A binder at this site has to satisfy the backbone hydrogen-bonding groups of exposed β-strands while fitting against both hydrophobic side chains and a charged helix nearby. The target is a chemotaxis phosphatase CheX-like domain-containing protein, and the binder is a 74-residue minibinder. All structures are models, and all effects on binding are computed estimates that no experiment has tested.

Target sequence: MRLDFVKIFVDSTALMFRELIGPTVEVPSIAMKPSPVASREVMAIIGLAGEAQGRVIFDMDLFTAVQLAGHLLGEPSPGMTPLVRSSIAELASMAIGRAISQINDCGTKINMTPPTVITGANLVSYDQCFETLVAPIATAYGEVRVNITIQDLD

Starting binder: FIGFPDDDNGRYRVEHLAKGVEFTLIITKKDGKIEVDVYDPEKNPLHEDVYIDVLREQFGIDVDDPNVTYRVVN

Co-folded model of the target and the binder:
């Protein structure tokens, strides 16, 4: 597990939310969780490939996703729409893309996939080979958890 | 992999942005069997590779497993 990269992903995500919705964004703790990890209603999944491999999952409840999207779009959303899901995908892409640029500048070359957004109830995620690091990000609209699995190639 | 409790069902909306494909999955687990219904209003047969890939990569479900019943509905 590359804990240095985990910190970069978490810090980049927190900074992006602070820039987007204001200075009340906090990251109280980062915890290692065994698999499986309980999730909420909305997941944005980004694959990582290159000199390190893994994935990053942003999970949040439905209300938080709708409110974040409404803020980004400048108008309230009536609920979970395709535009809300696209907005959450864009938020995840911005946070992780910034972190990847920083990691690449330090000499480790990795790439990200475009996000896959999955919504549903009682979501649980697994990582068969690795423990997952979970960082809750507290926002004015609710908690967004960043779930990170990343390791070097041999 | 994405999952849910045994002897329950899950309804999932999937947006696969790399391929520009959206669909709904209904997955039921009962007695060691998995039933997967795929709902895509566009009815484009070229999307089927995306469904199979998402099921494998994100849900850990192989549509060719004898314990899996898989169908595209609509």
């Amino acid at each position: 597990m590359r804990l240095d990269f985990v910190k970069i992903f978490v810090d980049s995500t927190a900074l992006m939310f602070r820039e987007l919705i204001g200075p009340t964004v906090e990251v109280p703790s980062i915890a290692m969780k065994p698999s499986p990890v309980a999730s909420r209603e909305v997941m944005a999944i980004i694959g990582l490939a290159g000199e390190a491999q893994g994935r990053v999952i942003f999970d949040m409840d439905l209300f938080t996703a709708v409110q974040l999207a409404g803020h980004l779009l400048g108008e309230p959303s009536p609920g979970m729409t395709p535009l809300v899901r696209s907005s959450i995908a864009e938020l995840a892409s911005m946070a992780i893309g910034r972190a990847i640029s920083q990691i690449n500048d330090c000499g480790t070359k990795i790439n990200m996939t475009p996000p896959t957004v999955i919504t549903g109830a009682n979501l649980v995620s697994y990582d068969q080979c690795f423990e997952t690091l979970v960082a809750p990000i507290a926002t004015a609209y609710g908690e967004v958890r960043v779930n990170i699995t990343i390791q070097d190639l041999d | 992999f994405i999952g849910f409790p045994d002897d329950d069902n899950g309804r999932y909306r999937v947006e696969h942005l790399a391929k520009g494909v959206e669909f709904t999955l209904i997955i039921t687990k009962k007695d060691g069997k998995i039933e997967v219904d795929v709902y895509d209003p566009e009815k484009n047969p070229l999307h089927e590779d995306v469904y199979i890939d998402v099921l494998r990569e994100q849900f850990g479900i192989d549509v060719d497993d004898p314990n899996v019943t898989y169908r595209v509905v609509n």

Initially, the binder's first strand pairs with target V124 and Y126, and its second with target P115, V117 and T119. Binder I2, Y12, V14, Q58 and F59 gather around target I118.

## Variant 1: L17S

Where L17S is made, predicted affinity is preserved. In the second strand, leucine packs against target P115 and bonds to its backbone. Serine instead touches target R85 and pairs with V117, perhaps an even trade. The starting design is kept.

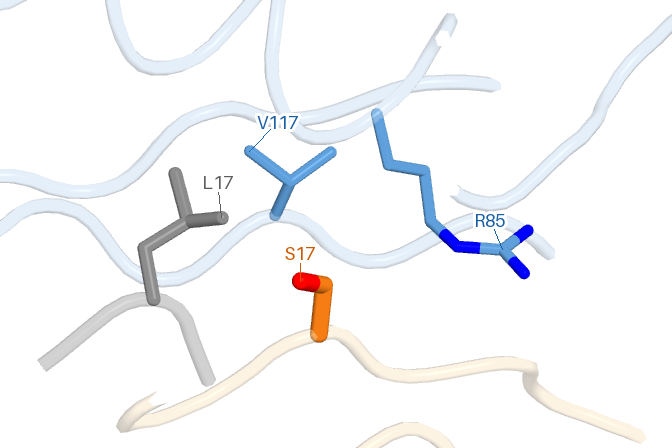
L17S near target R85 and V117, with the old binder laid onto the new pose; the old side chain is gray, the new one orange and target residues blue. Only one of the repeated predictions is pictured each time, with dashes for its possible hydrogen bonds; some don't hold up in repeat predictions, and the text doesn't count them.

## Variant 2: E15H

For the binder carrying E15H, modeled association is favored over the starting design. This second-strand position gives up a salt bridge to target R85, but histidine lies against R85 and S86 and keeps the backbone bond to V117. Binder E22 also comes to touch target P82 and R85, which may help compensate. E15H is carried forward.

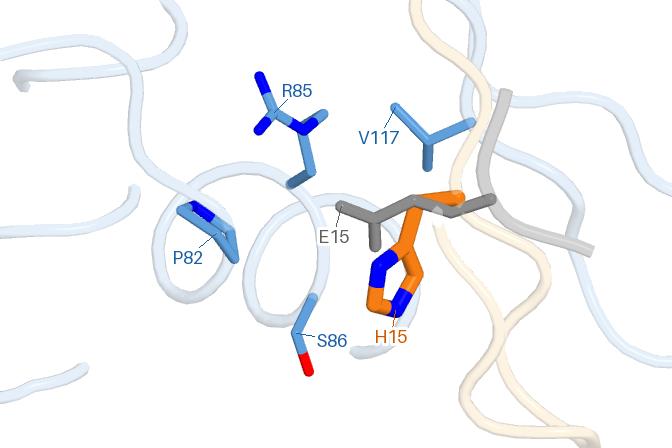
E15H with target P82, R85, S86 and V117.

## Variant 3: H16V

The binder is altered by H16V, and its predicted grip tightens greatly. Histidine only grazes target P115 and T116, whereas valine reaches I118. The pose shifts, bringing binder F4 against target L123 and binder P5 against target N122. Valine's hydrophobicity and preference for strands plausibly both help. H16V joins E15H.

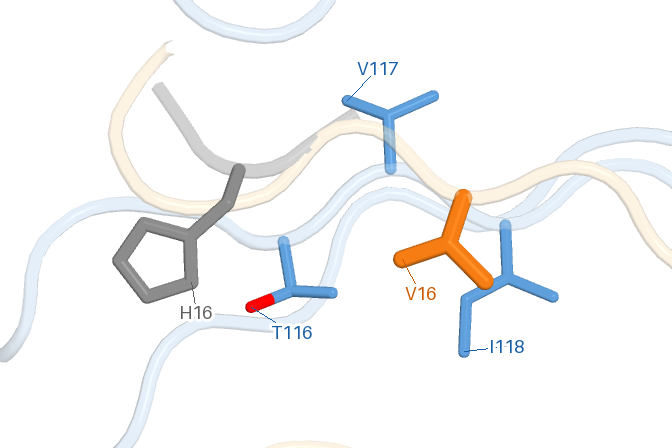
H16V near target T116, V117 and I118, with the old binder laid onto the new pose.

## Variant 4: L17R

Binding under L17R is predicted to be preserved. Binder L17 now contacts target R85, S86 and V117. Arginine retains the first two contacts and the backbone bond to V117, suggesting that the main chain matters most here. Leucine stays.

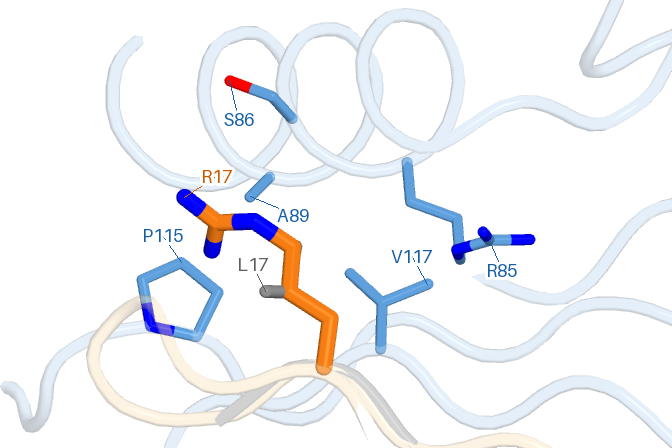
L17R with target R85, S86, A89, P115 and V117.

## Variant 5: I2W

Computed affinity following I2W turns out lower. From the first strand, isoleucine meets target M43, I45, L123 and S125. Tryptophan spreads farther, reaching target S39, I57 and I118, but binder V16 loses target I118 and binder Q58 loses target I45. The large ring may disturb its neighbors, and it is not kept.

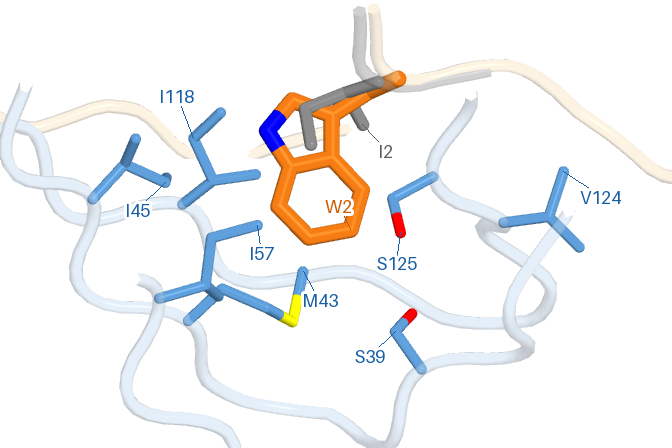
I2W with target S39, M43, I45, I57, I118, V124 and S125.

## Variant 6: L46D

Where L46D is made, expected affinity holds steady. Neither residue at this position in the binder's helix makes lasting contact with the target, probably explaining why the charge is tolerated. The best design so far is unchanged.

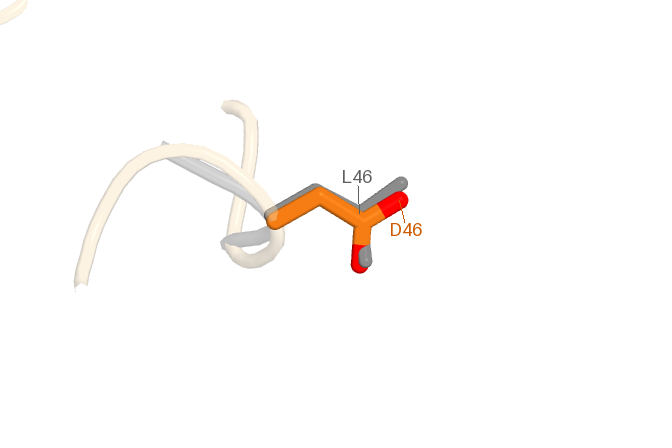
L46D, with no target residue close enough to draw.

## Variant 7: V16D

For the binder carrying V16D, modeled association is strongly disfavored relative to the best design so far. Aspartate abandons target I118 and merely brushes P115 and T116, much as histidine did. Binder H15 also loses a hydrogen bond it has acquired to target R85. A charged residue with little liking for strands seems ill suited here, so valine remains.

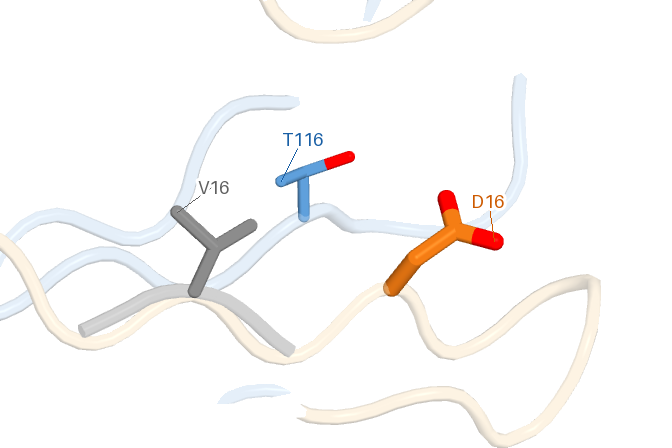
V16D near target T116, with the old binder laid onto the new pose.

## Variant 8: P5K

The binder is altered by P5K, which tightens its predicted grip. In the loop after the first strand, proline rests on target N122 and V124. Lysine still touches N122 and adds a backbone hydrogen bond to it, while binder V14 gains contact with target I118. The likely benefit is the backbone NH that proline lacks. P5K is carried forward with E15H/H16V.

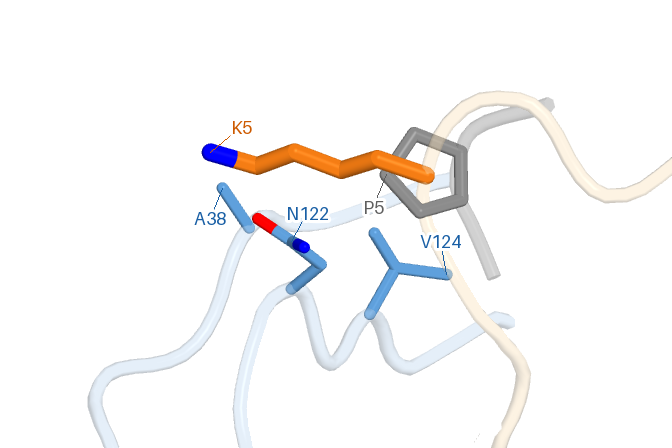
P5K with target A38, N122 and V124.

## Variant 9: L17P

Binding under L17P is predicted to be severely impaired. Proline touches target A89 but forfeits leucine's packing and its backbone bond to target V117. Serine and arginine both make that bond, so proline's missing NH and constrained ring probably break the strand pairing. The mutation is dropped.

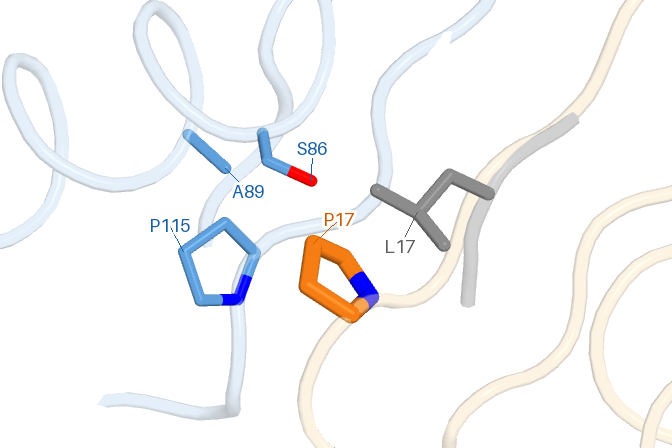
L17P near target S86, A89 and P115, with the old binder laid onto the new pose.

## Variant 10: K5S

Computed affinity following K5S is essentially unchanged. Serine keeps the backbone pairing with target N122 and replaces lysine's packing with another hydrogen bond to that residue's backbone. Lysine's charge therefore looks dispensable, although K5 stays.

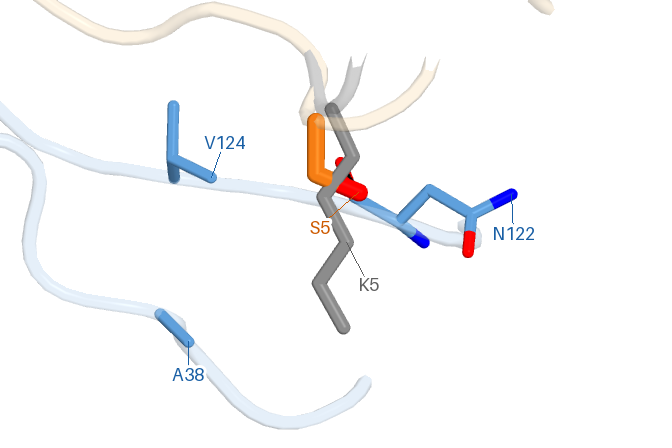
K5S with target A38, N122 and V124.

## Variant 11: E22Y

Where E22Y is made, predicted affinity falls sharply. From the binder's third strand, glutamate lies against target P82 and forms a salt bridge with R85. Tyrosine touches R85 but cannot pair with its charge. Binder H15 loses its hydrogen bond to R85 and binder L17 its packing with target V117, suggesting that the salt bridge organizes nearby contacts. Glutamate is retained.

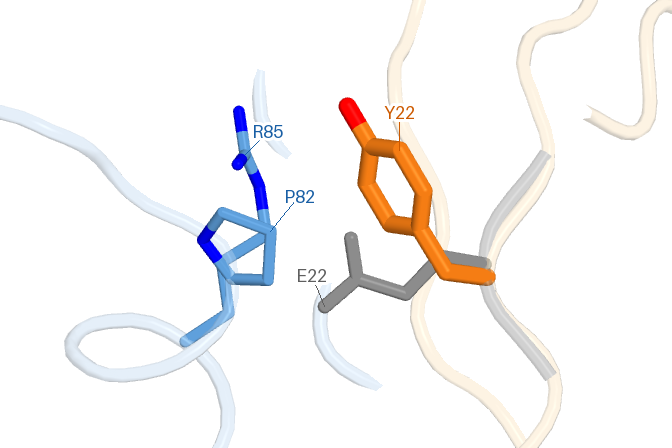
E22Y with target P82 and R85.

## Variant 12: F4Y

For the binder carrying F4Y, modeled association is disfavored relative to the best design so far. Both rings sit against target L123 from the first strand, so the contacts do not explain the loss. The added hydroxyl might be costly to shield from water. Phenylalanine stays.

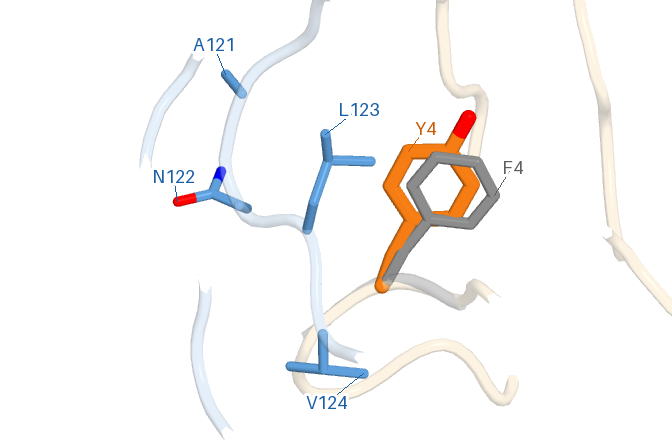
F4Y with target A121, N122, L123 and V124.

## Variant 13: E22K

The binder is altered by E22K, and its predicted grip loosens greatly. Lysine still meets target P82, but puts a positive charge where glutamate paired with target R85. The same supporting contacts of binder H15 and L17 vanish as with tyrosine. Touching P82 appears insufficient, and the mutation is discarded.

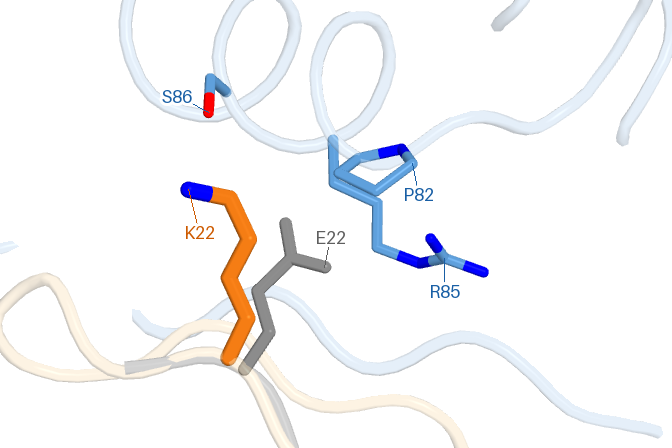
E22K with target P82, R85 and S86.

## Variant 14: V16I

Binding under V16I is expected to be preserved. In the best design so far, valine now only skims target T116, V117 and I118. Isoleucine packs against I118, as does binder I2, without a clear benefit. Valine and isoleucine are both hydrophobic and β-branched, which may matter more than that particular contact. Valine is kept.

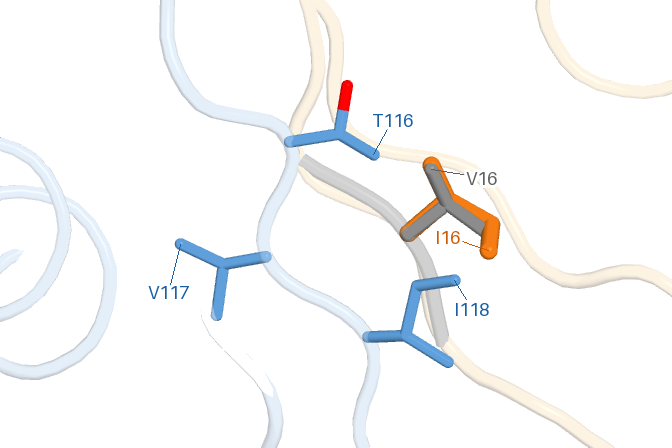
V16I with target T116, V117 and I118.

## Variant 15: E22F

Computed affinity following E22F turns out far lower. The variant cannot be placed reliably on the target, so its contacts are unknown. Phenylalanine's inability to replace the salt bridge to target R85 is a plausible cause. E22 remains.

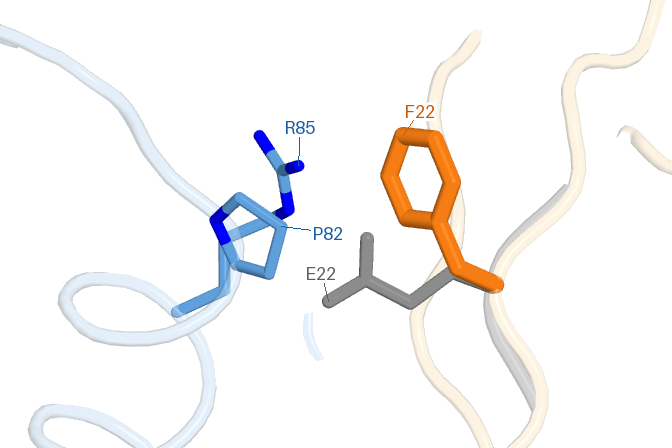
E22F near target P82 and R85, with the variant laid onto the earlier design's pose.

## Variant 16: A18L

Where A18L is made, predicted affinity stays level. Alanine in the second strand touches target T116. Leucine adds target P114, which binder K19 also reaches, but covering this extra surface seems to earn little. Alanine stays.

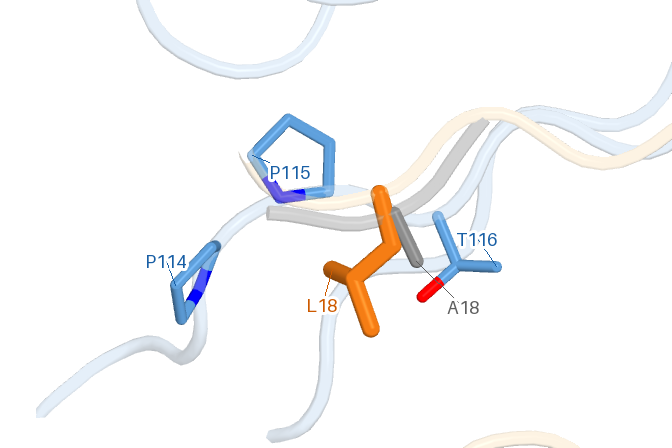
A18L with target P114, P115 and T116.

## Variant 17: I2M

For the binder carrying I2M, modeled association is less favorable than for the best design so far. Methionine keeps isoleucine's contacts with target M43, I45 and S125 and adds L123, so lost contacts are not the explanation. Together with tryptophan, it suggests a preference for a compact, β-branched residue. Isoleucine is retained.

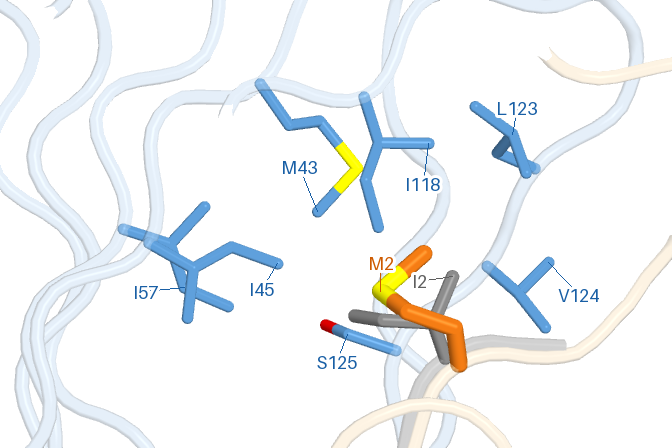
I2M with target M43, I45, L123, S125 and their neighbors.

## Variant 18: E22W

The binder is altered by E22W, leaving its predicted grip much looser. Tryptophan covers both target P82 and R85, yet the salt bridge disappears, along with binder H15's hydrogen bond to R85 and binder L17's packing with target V117. Bulk apparently cannot substitute for negative charge, and glutamate stays.

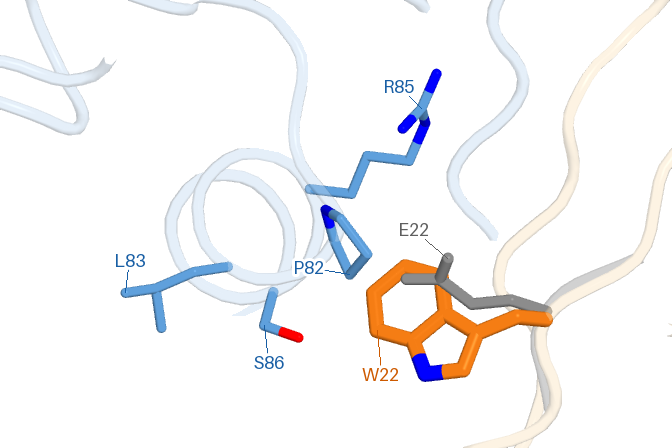
E22W with target P82, L83, R85 and S86.

## Variant 19: K5R

Computed affinity following K5R turns out about the same. Arginine preserves lysine's packing and backbone bond with target N122 and adds a further hydrogen bond to it. Lysine, serine and arginine fare alike, pointing again to their shared backbone NH. Lysine is kept.

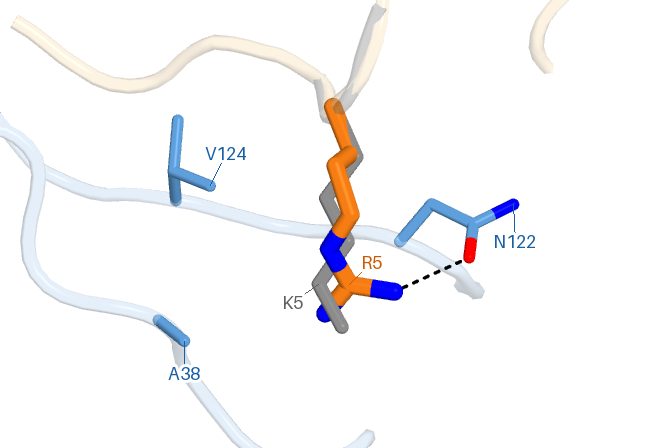
K5R with target A38, N122 and V124.

## The final design

The best design overall carries E15H/H16V/P5K. Its interface is modeled with confidence, and it is predicted to bind far better than the start.

Final binder: FIGFKDDDNGRYRVHVLAKGVEFTLIITKKDGKIEVDVYDPEKNPLHEDVYIDVLREQFGIDVDDPNVTYRVVN

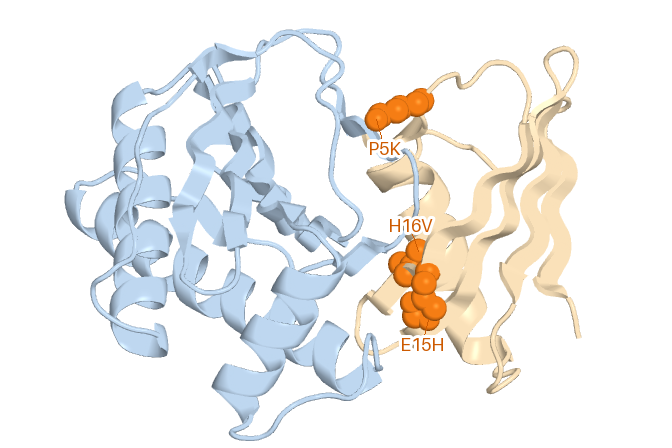
The final complex, with the target pale blue, the binder pale orange and side chains that differ from the start as orange spheres.

## What this target wants

The predictions favor backbone pairing along two binder strands. Binder F1, G3 and K5 pair with target Y126, V124 and N122, while binder H15 and L17 end up paired with target T119 and V117. Binder positions 5 and 17 accept varied side chains, but proline is disfavored at both.

For packing, the models prefer binder I2 against target M43 and I45, binder F4 against target L123, and valine or isoleucine at binder position 16. Binder V14 and F59 cover target I118, though neither is varied. Substitutions to avoid in the binder are tryptophan or methionine at 2, tyrosine at 4, and histidine or aspartate at 16.

At target R85, the predictions favor a hydrogen-bonding histidine at binder position 15 and a salt-bridging glutamate at 22. Every aromatic or positive replacement tried for that glutamate costs heavily in predicted affinity.